# Changing a minibinder against LolB

The target is the outer-membrane lipoprotein LolB, from Pseudomonadota.

Target sequence: MTDQTASTESLDAPSADGGDSKPTAPQRRWLTRGTKEPGGKLPLFDEHGQKVSERTIRSCIHHGWAEPWFANPLKPDWLVCKITAAGRAVVNKS

Starting binder sequence: SIRRRLRKFRRFLDELERKYRPLFEERGLRRLARRFFRKLRRSSTRFYLPVLRHAARSKDKKEGEEDVALAYFWARVPFVELIREELKKPY

The predicted pose of the binder on its target:
Amino acid sequence: MTDQTASTESLDAPSADGGDSKPTAPQRRWLTRGTKEPGGKLPLFDEHGQKVSERTIRSCIHHGWAEPWFANPLKPDWLVCKITAAGRAVVNKS
Amino acid sequence: SIRRRLRKFRRFLDELERKYRPLFEERGLRRLARRFFRKLRRSSTRFYLPVLRHAARSKDKKEGEEDVALAYFWARVPFVELIREELKKPY
């Protein structure tokens, strides 16, 4: 690789602009579920009936790809979310 | 049974549509309402079925029943909000 330019690696993963990383596979699967639902509703359980991990949910909210929609007062840790415009954009890119 | 719970859930959706569809029709939105409620029904099945399967495999019956009840609650409450938001949209 004689034409090695740092720009390729810098452009691919520059931390300065890479603060907006790609979603992981679990995050993408979860977000994609919301793209087809009325209101962008995201599921609490995956297609196999297992709970979506709290880490996936919190990470997607932190990235702005999902946002809280409705909290159950009886179980505040069971948060219903909806996909945001940013979440729709990130799953469409890859 | 999963079939029985799904039928009960669909009957609830029928009652919900009967209650709110006239509000769409008063605005001349009959065609939109039919499409909207059809989408809600399909979405509800996709959301609810995995929860029923999870609960059916739960070794802790109490936890499984709580999961089913929560999913049923989620299906009911978001539907009313989605209906009201749809009614407020400018068309």

All structures and effects on binding described here are computed predictions, and none comes from a laboratory measurement.

## H54N/L82Y

How does H54N/L82Y compare with the starting design?

It ranks lower, so the start remains the running best. Binder H54 lies against target F45 and G49 and hydrogen-bonds to the G49 backbone, while binder L82 rests on target P38 and W69. Asparagine may be too short and tyrosine too bulky, but the mutant has no reliable pose to confirm either idea.

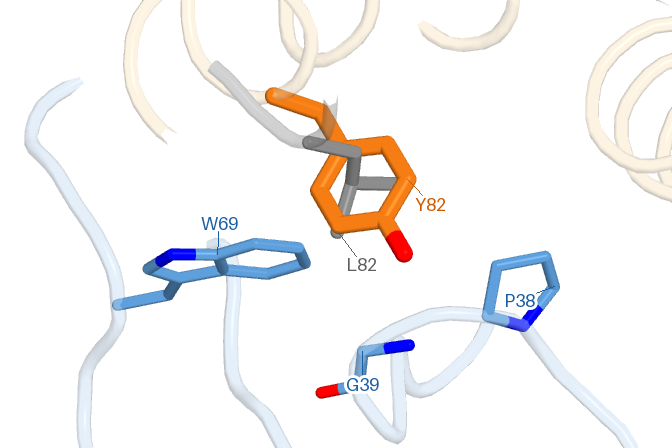
L82Y beside target P38, G39 and W69, with the old side chain gray, the new one orange and target residues blue. In every panel, a dashed line is a polar contact in that particular model; the description keeps to bonds found in a majority of the models.

## P50K/V51R

What happens when P50K/V51R puts positive charges in binder helix 2?

The mutant ranks far lower. In the running best, binder P50 touches target D46 and binder V51 meets target F45. Long, charged side chains may fit poorly where compact, nonpolar ones sit, even with an aspartate nearby, though the mutant's placement is uncertain.

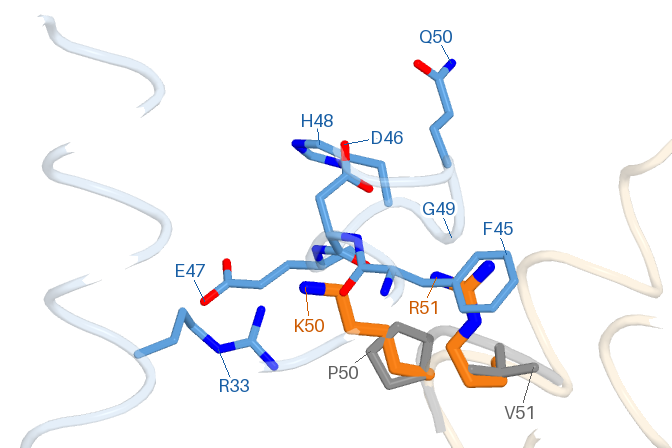
P50K/V51R laid onto the earlier pose, near target F45, D46 and G49.

## H54S/F79Q

Where does H54S/F79Q stand against the running best?

It ranks far lower, with no dependable docking. Serine probably cannot cover target F45 and G49 as binder H54 does. Binder F79 has no consistent target contact, so any cost of glutamine there may involve the binder's own fold.

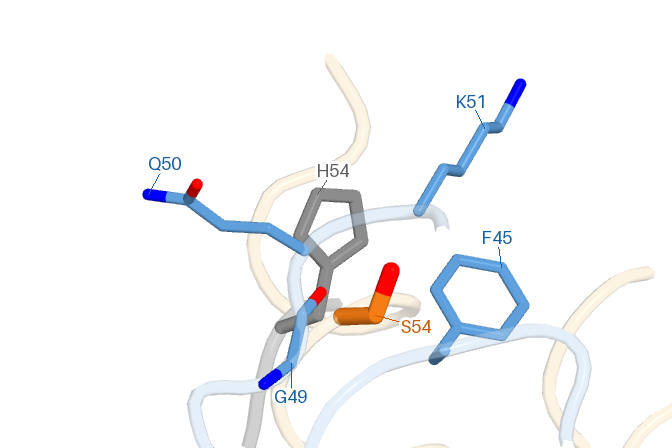
H54S superimposed on the earlier pose, with target F45, G49 and Q50.

## E63D/L70G

Does shortening side chains in binder helix 3 with E63D/L70G alter the ranking?

It stays about the same, and neither change is kept. Binder position 63 makes no lasting target contact with either acid. Binder L70 leans on target W78, whereas glycine only grazes target N72, and the hydrogen bond from binder E81 to target W69 also disappears. These contacts seem dispensable in this design.

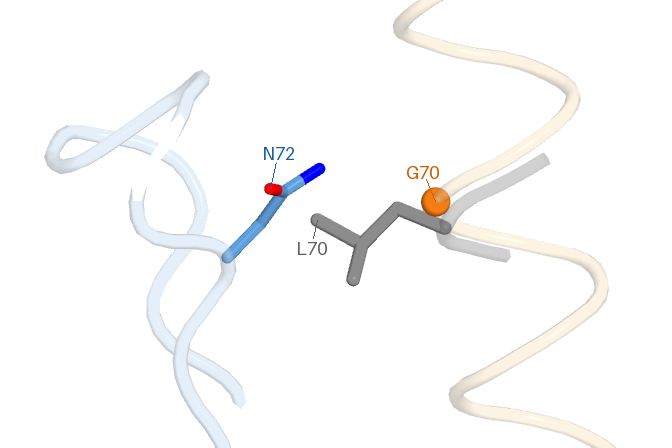
L70G near target N72, with the old binder laid onto the new pose.

## P50Y/W74Q

How does P50Y/W74Q fare, adding an aromatic side chain at one site and removing one at another?

This pair ranks far lower. It replaces binder P50, next to target D46, and binder W74, which spreads across target N72, W78 and V80. Crowding by tyrosine or loss of the broad indole could be responsible, but the new contacts cannot be established.

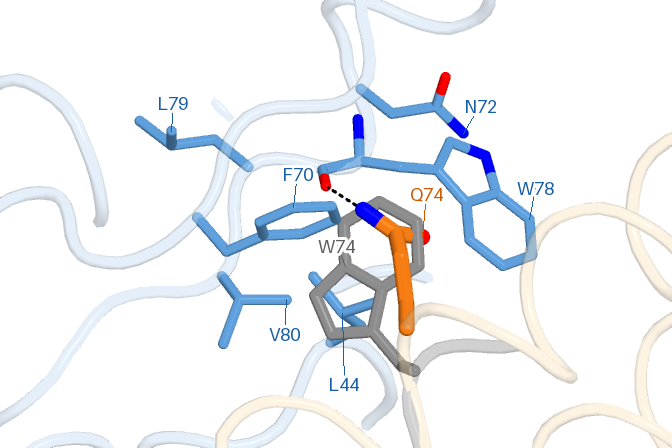
W74Q among target L44, N72, W78 and V80.

## F47V/F79I

What follows when F47V/F79I trades aromatic rings for branched side chains?

The design ranks far lower and lacks a convincing pose. Binder F47 lies on target K41 and P43, whose hydrocarbon portions suit a flat ring, and valine offers less surface. The change at binder F79, which has no regular target partner, may also contribute.

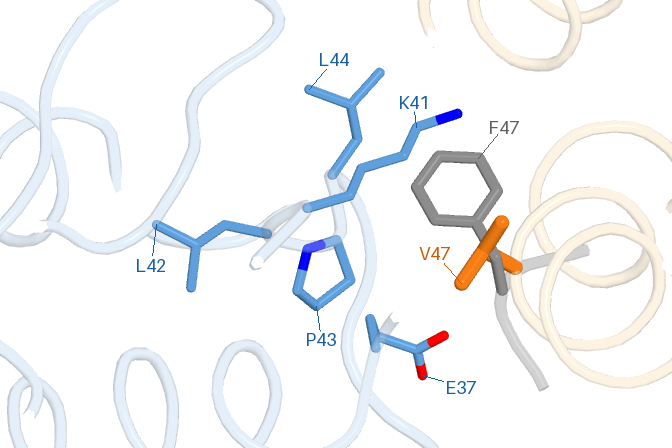
F47V with target E37, K41 and P43.

## K39I/R57P

What does K39I/R57P, in binder helix 2, do to the ranking?

It sends the design far lower. Binder K39 only brushes target P38, while binder R57 hydrogen-bonds to the backbone of target H48. Proline cannot donate that bond and may distort the helix, a plausible cause that the uncertain complex leaves unconfirmed.

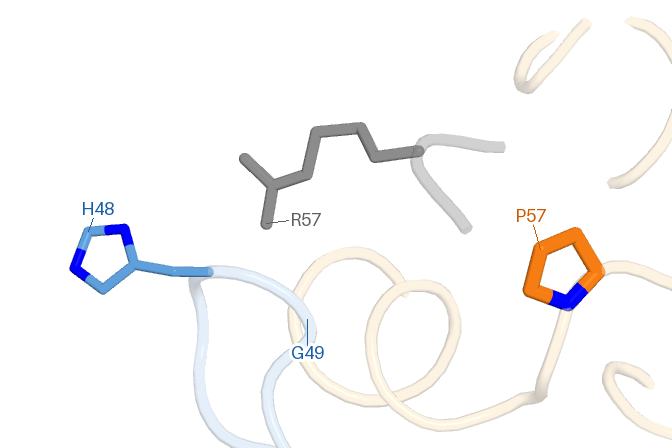
R57P placed on the earlier pose, beside target H48 and G49.

## W74E/L82D

How does the binder respond to the acidic pair W74E/L82D?

It ranks lower and cannot be placed reliably. Binder W74 covers target N72, W78 and V80, and binder L82 meets target P38 and W69. These surfaces are largely nonpolar, so carboxylates would probably shed water there with little in return.

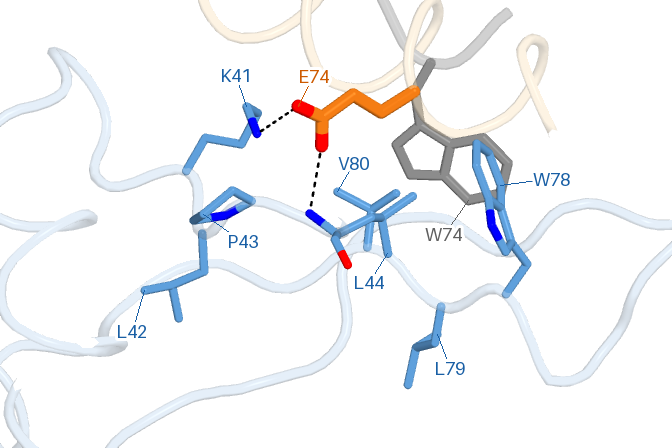
W74E near target K41, L44, W78 and V80.

## V51K/L82F

Where does V51K/L82F land?

It ranks far lower than the running best, with its new contacts unresolved. Lysine, like arginine earlier, brings length and charge to the spot where binder V51 touches target F45. Phenylalanine keeps binder position 82 hydrophobic but may fit target P38 and W69 less neatly than leucine.

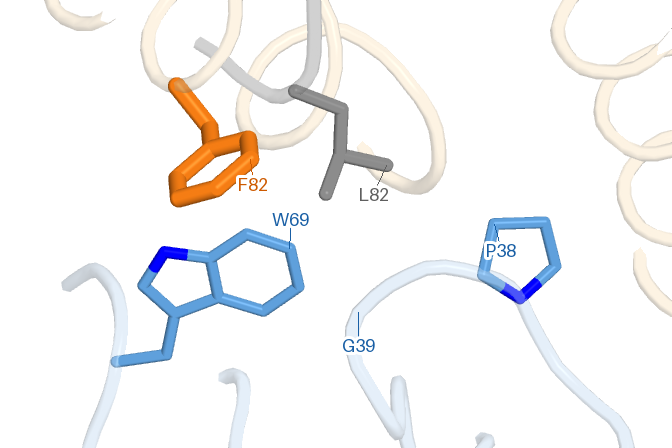
L82F overlaid on the earlier pose, with target P38, G39 and W69.

## E81D/L82R

What comes of E81D/L82R in binder helix 4?

The result ranks far lower. Aspartate may fall short of the hydrogen bond that binder E81 makes to target W69, and arginine puts charge where binder L82 meets target P38 and W69. No trustworthy pose emerges to distinguish these explanations.

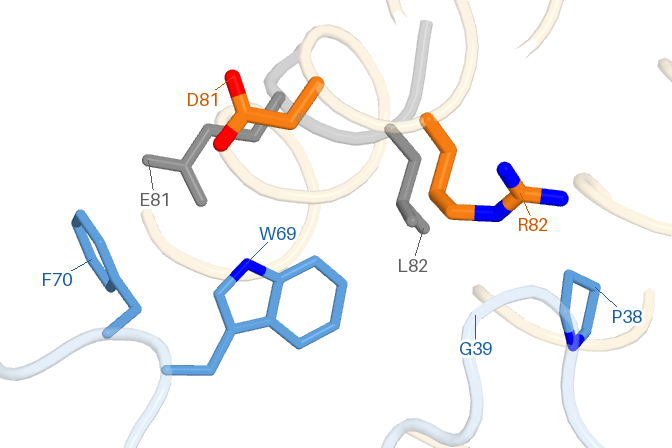
E81D/L82R beside target P38, W69 and F70.

## P50F/W74E

How does W74E perform with a different partner, in P50F/W74E?

This mutant ranks far lower, and its docking is unclear. Glutamate again replaces the binder ring that covers target N72, W78 and V80, while phenylalanine adds bulk near target D46. The drop exceeds that of W74E/L82D, suggesting that the accompanying change matters too.

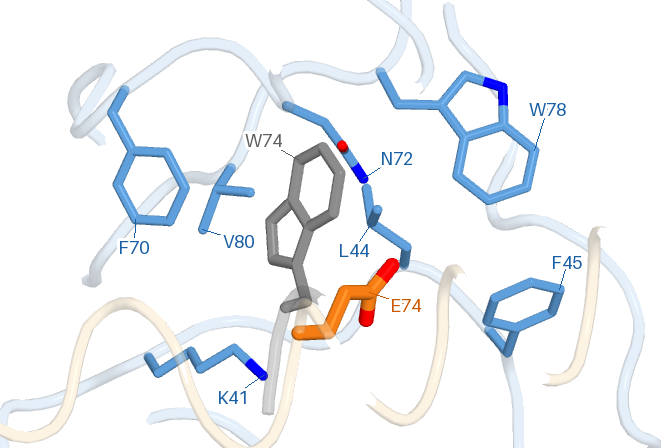
W74E with target F45, N72, W78 and V80.

## W74Y/F79R

What is the effect of W74Y/F79R?

The design ranks far lower, without a well-defined complex. Tyrosine is aromatic but may not reproduce the fit of binder W74 against target N72, W78 and V80. Alternatively, binder F79 may support the fold: each mutant replacing it has fallen steeply, though always alongside another change.

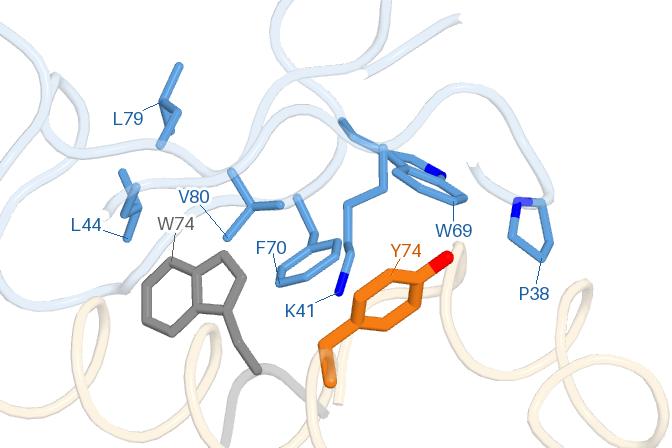
W74Y among target L44, W69, F70 and V80.

## D67V/E81Y

Does removing negative charges with D67V/E81Y move the design up or down?

It ranks about level, and the start remains the running best. Binder position 67 moves from target W78 to F45, and Y81 lies against target W69 and F70 in place of the hydrogen bond to W69.

The pose shifts: binder F47 trades target K41 for R33 and E37, binder H54 trades target F45 for Q50, and binder W74 leaves target N72. The gains and losses may cancel.

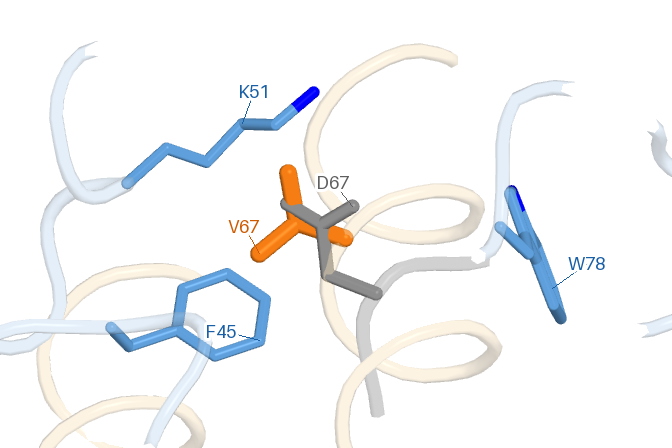
D67V with target F45, K51 and W78.

## L40F/L70Y

How does L40F/L70Y, which turns leucines into aromatics, compare?

The ranking is essentially unchanged, and the mutant is set aside. Binder Y70 keeps leucine's contact with target W78 and also reaches N72 and K75, but binder F40 loses the hold that L40 has on target P38. One effect may offset the other, or both may be small.

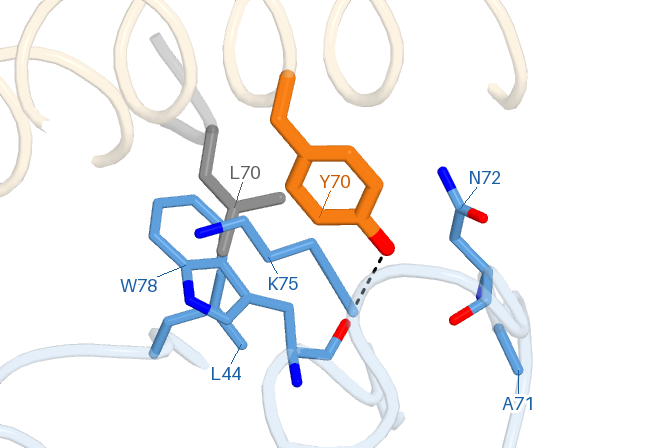
L70Y beside target N72, K75 and W78.

## W74Q/E81I

What happens when W74Q returns as part of W74Q/E81I?

The mutant ranks far higher and becomes the running best. In a shifted pose, binder Q74 leaves tryptophan's partners, target N72, W78 and V80, and settles against target P43 and L44. It hydrogen-bonds to the backbone of target L42 and L44, while its own backbone bonds to target K41. Binder I81 rests on target F70, giving up glutamate's bond to W69.

Elsewhere, binder F47 gains target E37 and binder V51 gains target G49. Binder H54 exchanges target F45 for Q50, and binder D67 leaves target W78.

An amide can both donate and accept hydrogen bonds, which plausibly suits this loop's backbone. Yet P50Y/W74Q ranks far lower than the start, so glutamine is no guarantee, and the credit belongs to the pair.

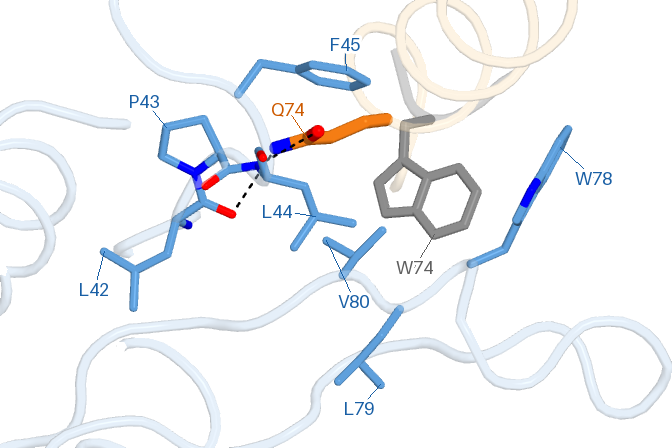
W74Q with target L42, P43, L44 and W78.

## S43H/F47V

How does S43H/F47V fare on the new running best?

It ranks lower and is dropped. Binder H43 keeps serine's hydrogen bond to target E37 and adds one to K41, but no longer rests on P38. Binder V47 touches only target P43, where F47 also covers E37 and K41.

Binder P78 gains target K41, but binder F73 and V77 both lose target V80, and V77 loses its backbone bond to K41. The reduced packing appears to outweigh the additions.

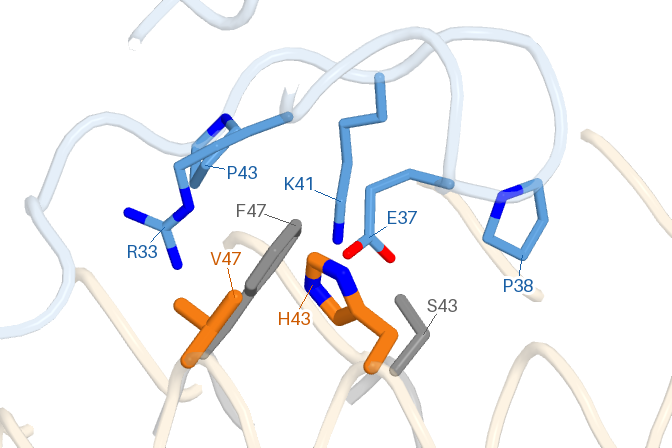
S43H/F47V near target E37, P38, K41 and P43.

## V51P/I81K

Where does V51P/I81K rank, with its proline in binder helix 2?

It ranks far higher and takes over as the running best. Binder P51 touches target F45 and G49, just as valine does. Binder position 81 moves from target F70 to W69, where lysine's long chain and positive charge could suit the indole ring.

Binder F47 adds target L42, binder F73 adds target A71, and binder Q74 swaps target P43 for F45. Proline may subtly reshape the helix, but its contribution cannot be separated from lysine's.

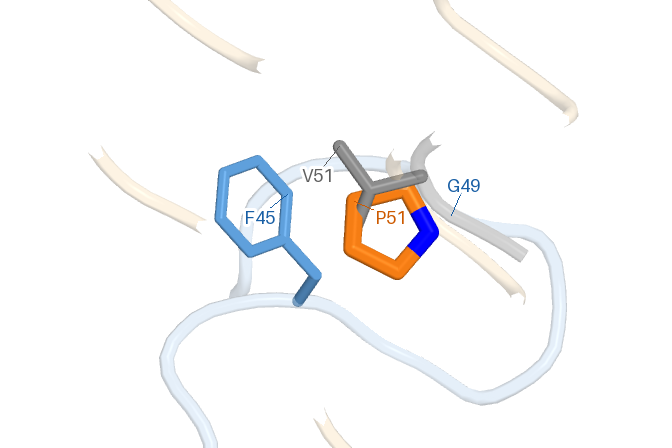
V51P beside target F45 and G49.

## P51V/F73E

What does P51V/F73E do, restoring valine while adding an acid to binder helix 3?

It ranks far lower, so P51 and F73 stay. Binder F73 nestles among target A71, N72, W78 and V80, whereas glutamate finds no stable contact. Binder position 51 keeps target F45 and G49.

Binder Q74 trades target F45 for V80 and binder P78 gains target K41, while binder F47 and A69 lose target L42 and W78, respectively. Removing the ring from a mostly nonpolar patch is the likelier cause, although losing proline may matter too.

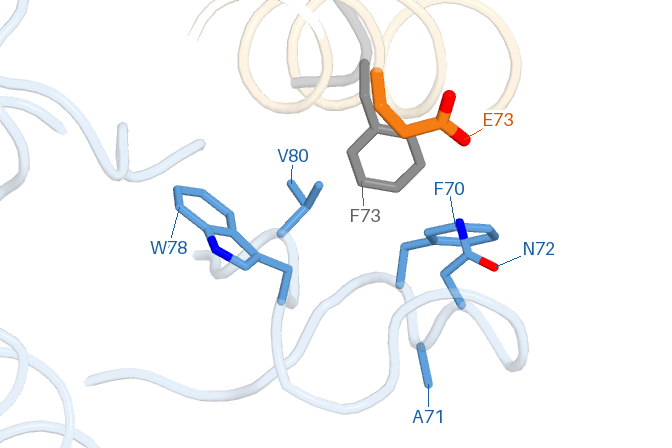
F73E among target A71, N72, W78 and V80.

## F73I/A75E

How does F73I/A75E compare with the running best?

It ranks far lower, yields no credible pose and is not kept. Isoleucine is hydrophobic but may not span target A71, N72, W78 and V80 as binder F73 does. Binder A75 only skims target K41, and glutamate could crowd that spot despite the complementary charge.

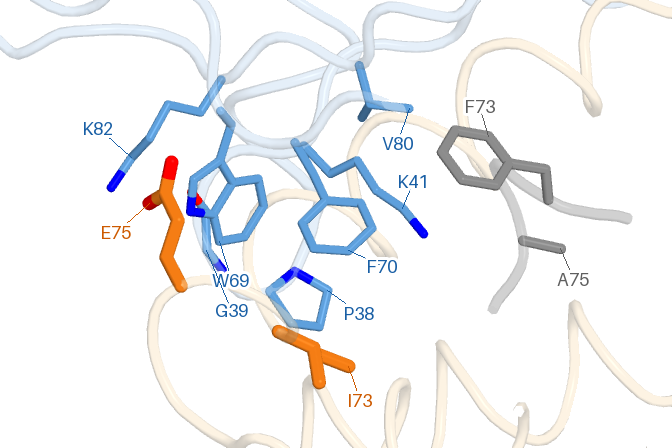
F73I/A75E laid onto the earlier pose, with target K41, W69, F70 and V80.

## The overall best design

The best design comes from W74Q/E81I followed by V51P/I81K. It differs from the start by V51P/W74Q/E81K, ranks far higher and has a confidently predicted interface.

Final binder sequence: SIRRRLRKFRRFLDELERKYRPLFEERGLRRLARRFFRKLRRSSTRFYLPPLRHAARSKDKKEGEEDVALAYFQARVPFVKLIREELKKPY

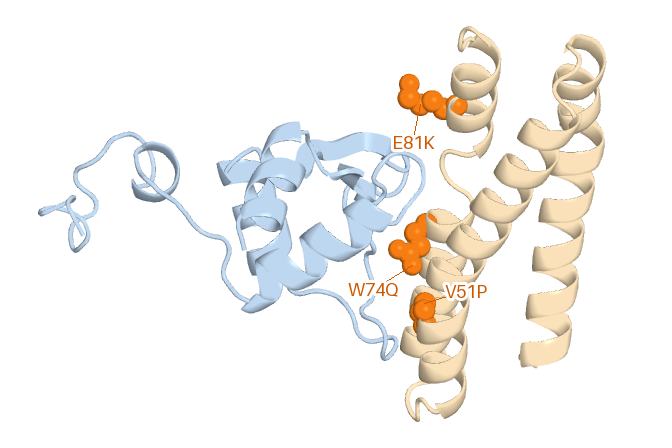
The whole final complex, with the target pale blue, the binder pale orange and the side chains that differ from the start as orange spheres.

## What LolB wants from a binder

Along binder helix 2, the predictions favor close packing on the target loop from E37 to Q50. Binder S43 hydrogen-bonds to target E37, binder R46 forms a salt bridge with it, and binder K39 and L40 rest on target P38. An aromatic ring at binder position 47 spans target E37 and K41 to P43, a compact P51 meets target F45 and G49, and binder H54 covers target G49 and Q50.

In helix 3, the favored arrangement puts binder F73 on the patch around target W78 and V80, with the neutral amide of binder Q74 at the backbone of target L44. Binder L70 adds nonpolar packing on target L44, F45 and W78, and binder D67 forms a salt bridge with target K51. Farther along, binder V77 and P78 cover target F70, while binder K81 and L82 lie against target W69. The support for Q74, P51 and K81 comes only from paired changes.

The predictions disfavor mutants that replace the binder's phenylalanines at 47, 73 or 79, shorten H54, enlarge P50, put proline at 57, or bring charge to 51, 74 or 82. Mutants with aromatic rings at 82 also rank lower. Each warning rests on changes made together, and W74Q shows how differently the same change can fare with another partner.